# Mutating a minibinder against an HPt domain-containing protein

The target is an HPt domain-containing protein from Eubacteriales.

Target sequence: MKDTARTVLTEAGINVDTALKRFLDDEEMYFEFLNSFVEDTLMSRLKQAVQNGSVDDAFEAAHALKGLCANLSIDSMSKMIVPMVEILRDRSMEGIPEDFKGLSQTYENVCTAITKVCTVQ

Starting minibinder: SSEEEARRLARRLARLAAKNPGIKEEEVINILEAHFQLSGNPELAERLLKRAVREYEKALRELRRERRR

In silico complex, binder last:
Amino acid sequence: MKDTARTVLTEAGINVDTALKRFLDDEEMYFEFLNSFVEDTLMSRLKQAVQNGSVDDAFEAAHALKGLCANLSIDSMSKMIVPMVEILRDRSMEGIPEDFKGLSQTYENVCTAITKVCTVQ
Amino acid sequence: SSEEEARRLARRLARLAAKNPGIKEEEVINILEAHFQLSGNPELAERLLKRAVREYEKALRELRRERRR
Repeated sequence: MKDTARTVLTEAGINVDTALKRFLDDEEMYFEFLNSFVEDTLMSRLKQAVQNGSVDDAFEAAHALKGLCANLSIDSMSKMIVPMVEILRDRSMEGIPEDFKGLSQTYENVCTAITKVCTVQ
Repeated sequence: SSEEEARRLARRLARLAAKNPGIKEEEVINILEAHFQLSGNPELAERLLKRAVREYEKALRELRRERRR
């Protein structure tokens, strides 16, 4: 992997070494999965659930997004979404709209980083 | 389709495992599972994952048999 690509992903909060090891050191495969993350709909589904005040839909989307971020080692998002999942698991929306604003900003930073790396390659 | 992409991924993973004996089936399963998470089909995940794992195992056996010859 180019040092610039590693730096961009790391600054976005992605644990590149852990992710590459999980993807068998196959850099091309890892980038394919990262690009698929940018196209995934779980974040937009979470947004809709939060806007609608639907705790069950929000839990379902957040729980799935937590698993996806763990698989891709997107630590910056994982540290935000893990506590949100626990609030939603308890069937509470308390603080979730504010938490989602922070998560959304981090998501945008992550997707920008992925797009930059995948476009340059 | 998501299933067709998973079969192609399974064959790719078999080629990697054939070249690197240290790759464990658990690691391959985790990657195939991530594929189905990203494909937006969690309701189909268990059955489709089992099919993808079988494709991986079949492809790996064929590649290992070829290398012994």

Nothing here was measured: every structure and every effect on binding is a prediction.

## Step 1: Leu38 to Phe

With phenylalanine in place of Leu38, in its second helix, the binder will presumably show stronger binding than the starting design. Leucine lay against the target's Phe33, Ser36, Asp40 and Leu68. Phenylalanine kept them all and reached the target's Phe37 too, so the broader ring probably filled this largely hydrophobic patch better. This variant became the running best.

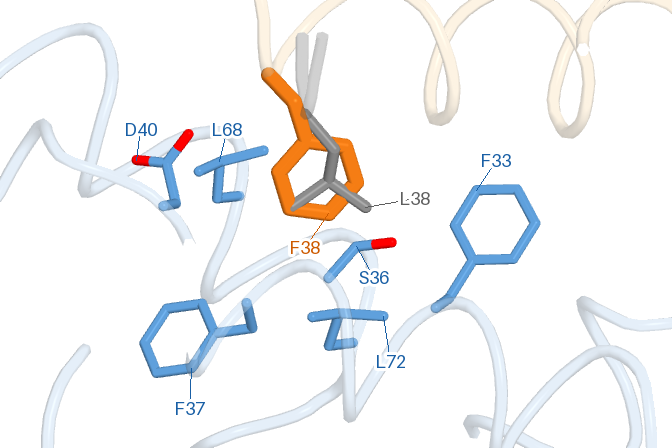
Leu38 to Phe near the target's Phe33, Phe37 and Leu68, with the old side chain gray, the new one orange and target residues blue. The close-ups each come from a single predicted structure, whose polar contacts are dashed; the text goes by what most predictions agree on, which may be fewer bonds.

## Step 2: Ile31 to Ala

Bottom line on alanine in place of Ile31: much poorer predicted binding. From the second helix, isoleucine had nestled among the target's Phe23, Leu24, Met29 and Phe33. The variant could not be placed reliably on the target, which suggests a methyl group is too small for that greasy cluster.

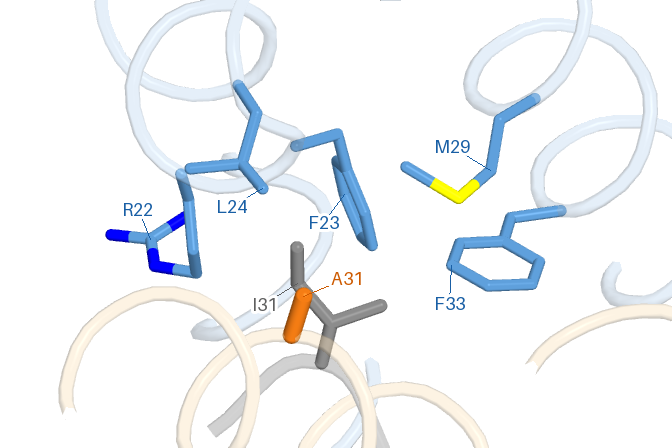
Ile31 to Ala beside the target's Phe23, Leu24, Met29 and Phe33.

## Step 3: Leu9 to Phe, Ile31 to Ala

Phenylalanine in place of Leu9, together with alanine in place of Ile31, is likely a major setback. Leu9, in the first helix, had touched the target's Met29 and Phe33. Again no trustworthy complex emerged. Ala31 alone had already done that, so all we learn is that Phe9 did not rescue it.

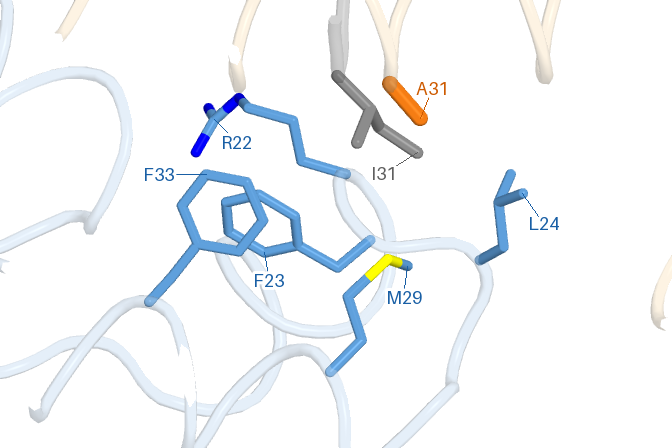
Ile31 to Ala with the target's Phe23, Leu24, Met29 and Phe33.

## Step 4: Phe38 to Trp

The predicted effect of tryptophan in place of Phe38, judged against the running best, is a large reduction in binding. Tryptophan held on to the target's Ser36 and Leu68 but lost Phe33, Phe37 and Asp40. The binder's Arg12 picked up packing against the target's Glu28, without making up the difference. The double ring seems too bulky to sit where phenylalanine did.

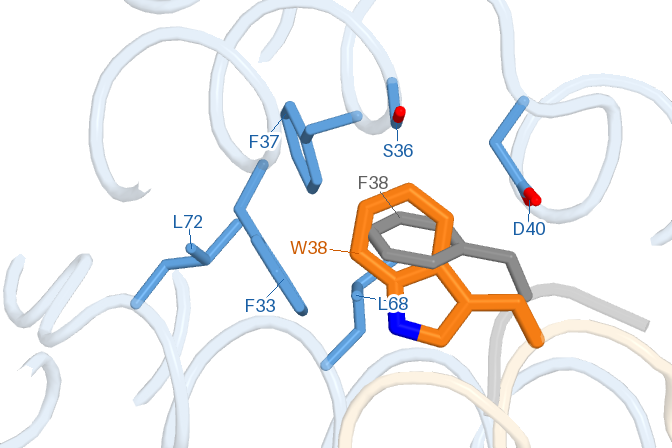
Phe38 to Trp among the target's Phe33, Ser36, Phe37, Asp40 and Leu68.

## Step 5: Arg12 to Tyr, Phe38 to Glu

The variant with tyrosine in place of Arg12 and glutamate in place of Phe38 should bind far less tightly than the running best. Its position on the target was uncertain. Arg12, in the first helix, had formed salt bridges with the target's Asp26, Glu28 and Glu32, which tyrosine cannot do. Glutamate would bring a negative charge to a hydrophobic patch bordered by the target's Asp40. Either could be responsible.

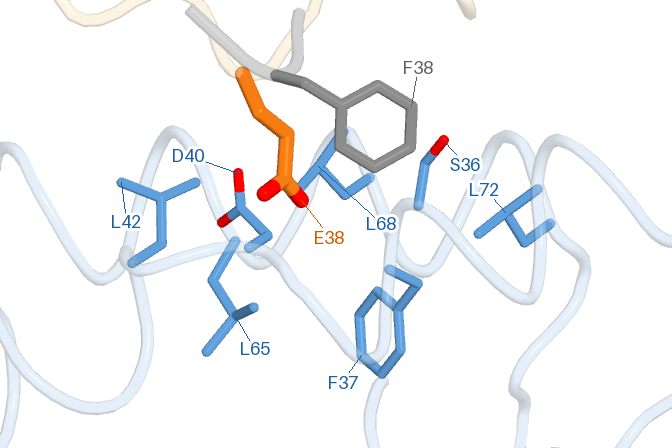
Phe38 to Glu, overlaid on the earlier pose, near the target's Phe37, Asp40 and Leu68.

## Step 6: Glu27 to Trp, Gly40 to Lys

The model says tryptophan in place of Glu27, with lysine in place of Gly40, greatly weakens the interface. No dependable arrangement was found. Glu27, in the second helix, had rested on the target's Leu24, while Gly40 sat in a loop without lasting target contact. Tryptophan may crowd the interface, or the loop may need glycine's flexibility.

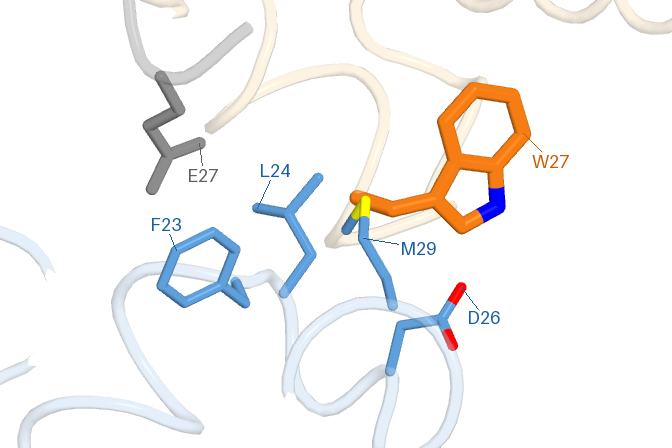
Glu27 to Trp, overlaid on the earlier pose, near the target's Phe23, Leu24 and Asp26.

## Step 7: Arg12 to Met

With methionine in place of Arg12, the binder will presumably show much weaker binding than the running best. The model could not settle on a complex. Methionine could plausibly mimic arginine's packing against the target's Met29, but has no charge to offer Asp26, Glu28 and Glu32. This lone mutation points to the salt bridges as an anchor.

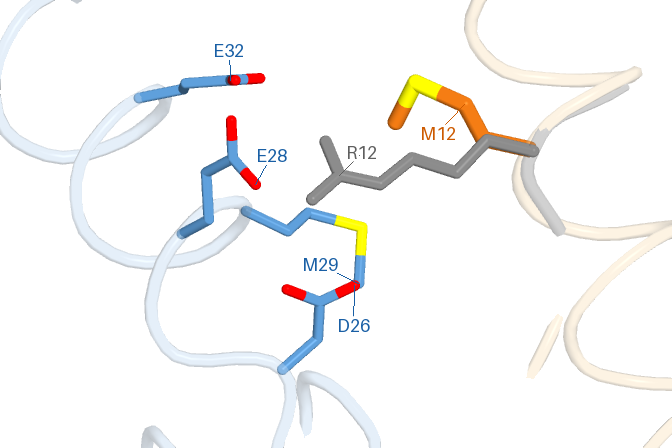
Arg12 to Met, overlaid on the earlier pose, facing the target's Asp26, Glu28, Met29 and Glu32.

## Step 8: Ile31 to Ser, Phe38 to Gly

Bottom line on serine in place of Ile31 and glycine in place of Phe38: far poorer predicted binding. Both large hydrophobic side chains flanking the target's Phe33 were gone, and so was any convincing fit. Glycine also tends to destabilize helices.

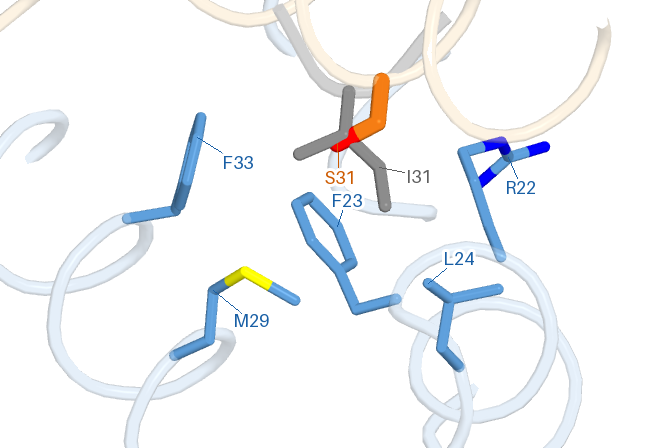
Ile31 to Ser, overlaid on the earlier pose, by the target's Phe23, Leu24, Met29 and Phe33.

## Step 9: Leu16 to Ile, Gln37 to Ala

Isoleucine in place of Leu16, with alanine in place of Gln37, is likely an improvement. Position 16, in the first helix, only grazed the target's Leu24 and Asp26, before and after. In the second helix, Gln37 had leaned on the target's Leu68 and hydrogen-bonded to Asn71, whereas alanine just brushed them. The contacts do not explain the gain, though alanine's preference for helices may have helped. Both mutations were carried forward.

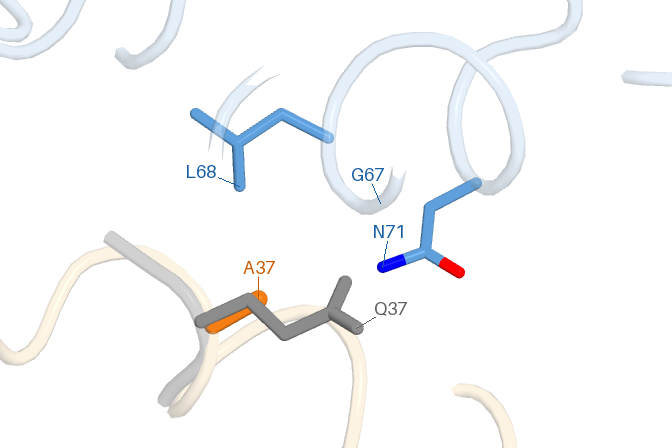
Gln37 to Ala beside the target's Gly67, Leu68 and Asn71.

## Step 10: Asn30 to Asp, His35 to Phe

The predicted effect of aspartate in place of Asn30 and phenylalanine in place of His35 is roughly neutral. Both lie in the second helix. Position 30 never engaged the target steadily, and at 35 one ring replaced another against the target's Phe33. The running best stayed as it was.

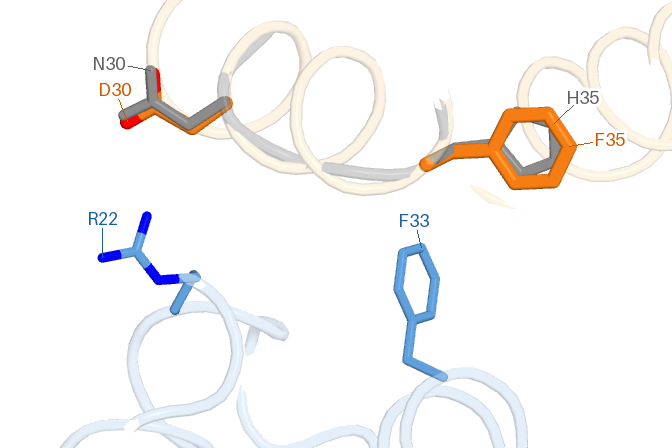
His35 to Phe and Asn30 to Asp, with the target's Arg22 and Phe33.

## Step 11: Leu13 to Phe

The variant with phenylalanine in place of Leu13 should bind much less tightly than the running best. Leucine, in the first helix, had sat against the target's Met29, and the variant had no reliable docking position. A rigid ring may not fit that space.

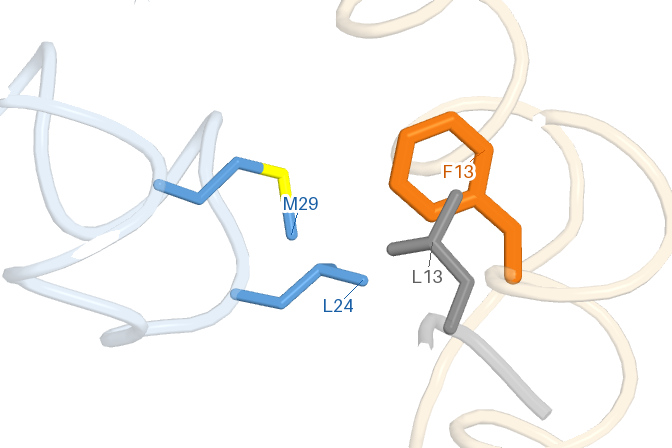
Leu13 to Phe near the target's Leu24 and Met29.

## Step 12: Leu13 to Val, Ala34 to Tyr

The model says valine in place of Leu13, with tyrosine in place of Ala34, sharply weakens the interface. Valine still met the target's Met29. Tyrosine, in the second helix, kept alanine's contacts with the target's Phe33 and Asn71 and added Arg22 and Phe23. Touching more was evidently not enough: tyrosine may have been crowded, or valine may have packed less snugly.

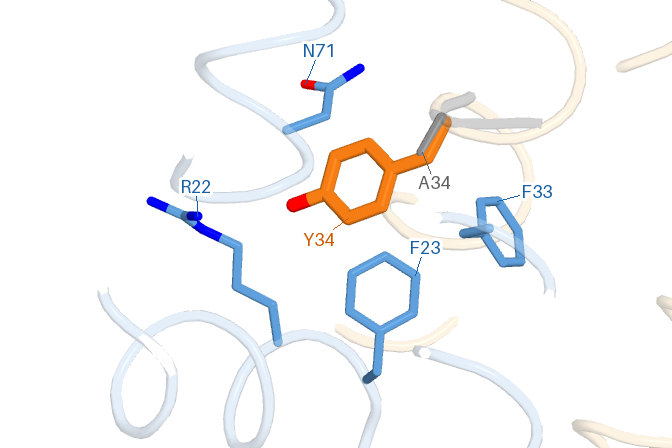
Ala34 to Tyr among the target's Arg22, Phe23, Phe33 and Asn71.

## Step 13: Ala34 to Leu

With leucine in place of Ala34, the binder will presumably show binding on par with the running best. Leucine retained the target's Phe33 and Asn71 and extended to Phe23. There appeared to be room for it but little reward, and it was not kept at this step.

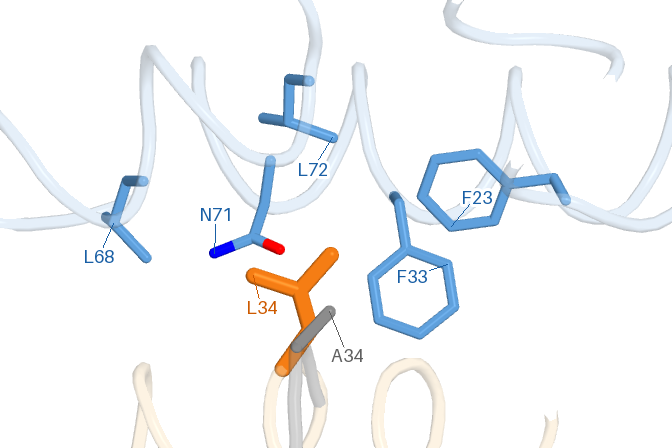
Ala34 to Leu near the target's Phe23, Phe33 and Asn71.

## Step 14: Ala34 to Pro, His35 to Tyr

Bottom line on proline in place of Ala34 and tyrosine in place of His35: much poorer predicted binding. Tyr35 still touched the target's Phe33, but Pro34 kept only Asn71, and the binder's Phe38 lost Phe33 as well. Proline breaks backbone hydrogen bonding, so a distorted helix is a plausible cause, although tyrosine was not tested alone.

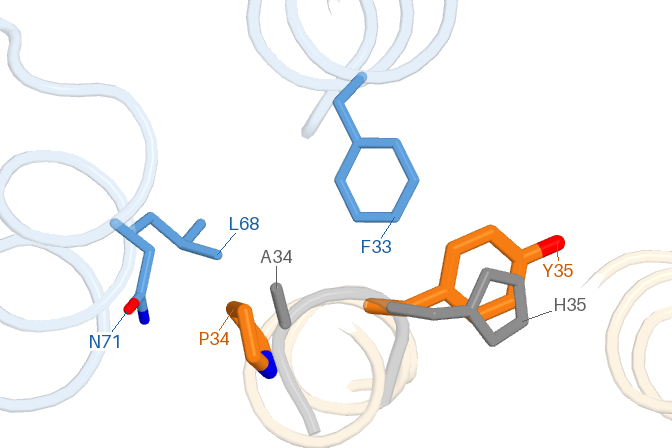
Ala34 to Pro and His35 to Tyr, with the target's Phe33, Leu68 and Asn71.

## Step 15: Ala34 to Leu, Ser39 to His

Leucine in place of Ala34, paired with histidine in place of Ser39, is likely an improvement. Leu34 again reached the target's Phe23. In the same helix, His39 skimmed the target's Ser36, where serine had made no steady contact, and the binder's Phe38 gained the target's Leu72. Since leucine alone was neutral, the benefit seems to need histidine, perhaps through a subtle reseating of the helix. The pair joined the running best.

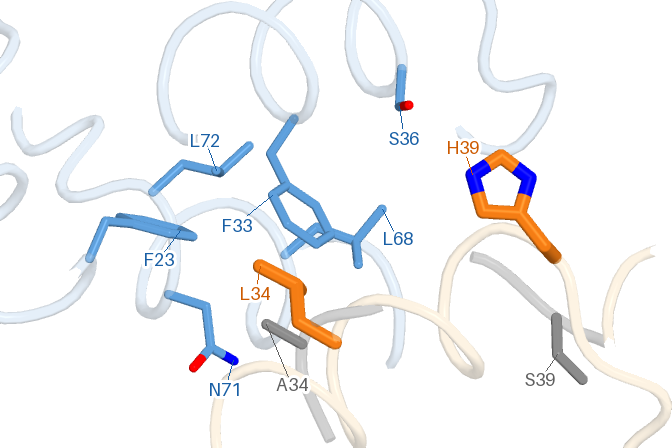
Ala34 to Leu and Ser39 to His, with the target's Phe23, Phe33, Ser36 and Leu72.

## Step 16: Glu27 to Gln, Leu48 to Ile

The predicted effect of glutamine in place of Glu27 and isoleucine in place of Leu48 is a reduction in binding. Gln27 lay against the target's Leu24 just as glutamate had, and position 48, in the third helix, stayed out of the interface. The contacts leave the loss unexplained; the missing charge or altered packing within the binder could each matter.

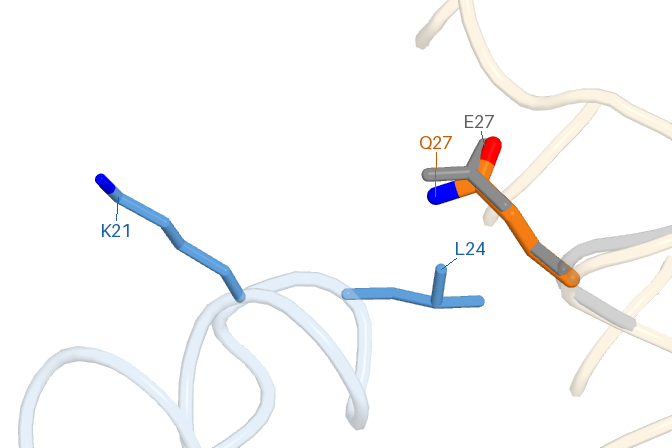
Glu27 to Gln near the target's Lys21 and Leu24.

## Step 17: His35 to Phe, Arg51 to Pro

The variant with phenylalanine in place of His35 and proline in place of Arg51 should bind about as well as the running best. Phe35 preserved the contact with the target's Phe33. Position 51, in the third helix, had no steady target contact, which may explain why even proline passed. Neither mutation was kept.

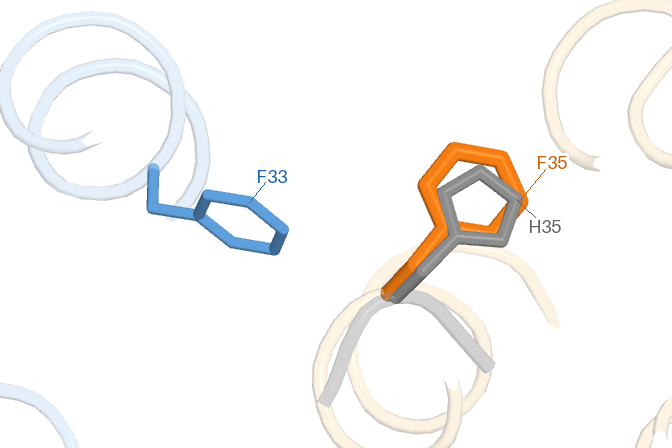
His35 to Phe against the target's Phe33.

## Step 18: Leu34 to Val, Ala37 to Tyr

The model says valine in place of Leu34, with tyrosine in place of Ala37, severely weakens the interface. Valine lost the target's Phe23, while tyrosine pressed on Leu68, which alanine had hardly reached. Ala34 had managed without Phe23, so tyrosine's bulk or valine's poor suitability for helices seems a likelier cause.

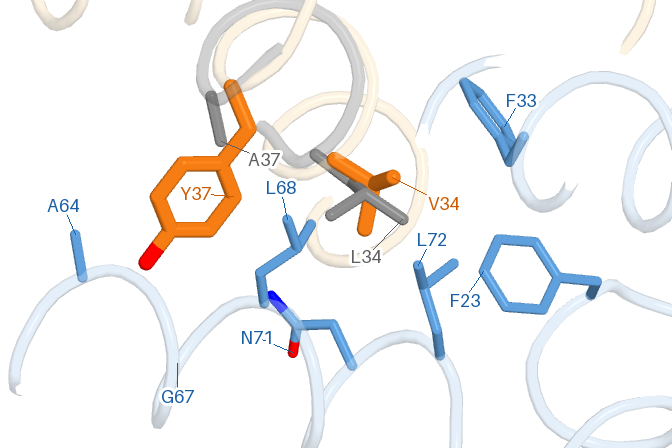
Leu34 to Val and Ala37 to Tyr, with the target's Phe23, Phe33, Leu68 and Asn71.

## Step 19: His35 to Phe, Ala59 to Ser

With phenylalanine in place of His35 and serine in place of Ala59, the binder will presumably show binding on par with the running best. Phe35 again met the target's Phe33, and position 59, in the third helix, made no lasting contact either way. The running best was unchanged.

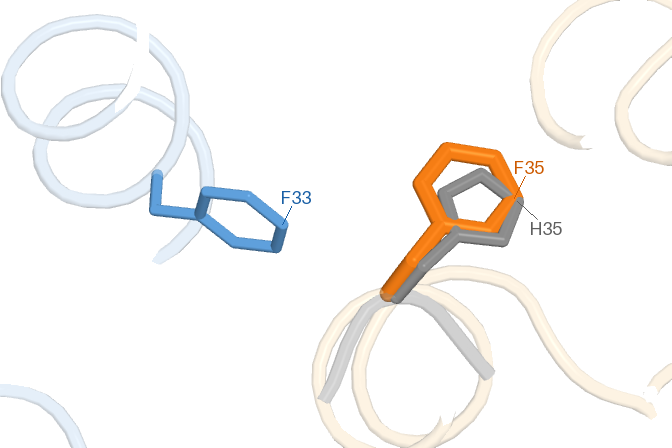
His35 to Phe beside the target's Phe33.

## What this target wants

The best design came from step 15 and carried Ile16, Leu34, Ala37, Phe38 and His39. It was predicted to bind far better than the start, with a confidently modelled interface.

Final sequence: SSEEEARRLARRLARIAAKNPGIKEEEVINILELHFAFHGNPELAERLLKRAVREYEKALRELRRERRR

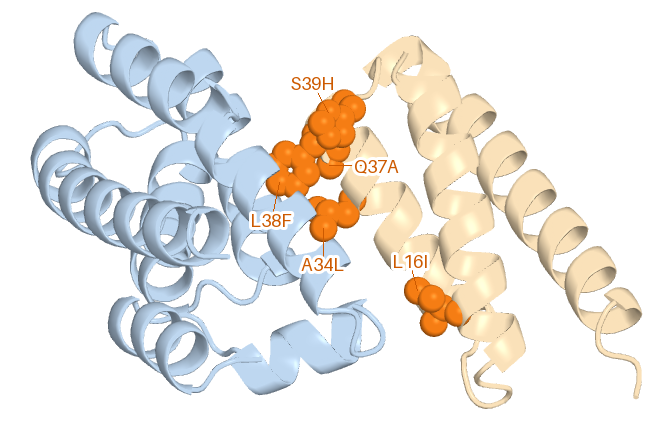
The final complex, with the target pale blue, the binder pale orange and side chains that differ from the start as orange spheres.

The predictions favor a hydrophobic face with a charged anchor beside it. On the binder, that means isoleucine at 31 for the target's Phe23, Leu24, Met29 and Phe33; phenylalanine at 38 for its Phe33, Phe37, Leu68 and Leu72; and arginine at 12 for its Asp26, Glu28 and Glu32.

Around these, the favored binder has Leu9 and Leu13 over the target's Met29, and Ile16, Ile23 and Glu27 against its Leu24. Histidine or phenylalanine serves at binder position 35. Leu34 was favored alongside His39, and a small Ala37 alongside Ile16.

The predictions argue against shrinking Ile31, removing the charge of Arg12, or enlarging Phe38 to tryptophan or Leu13 to phenylalanine. Tyrosine, proline or valine at 34 and tyrosine at 37 are also suspect, though each was tried only with another mutation.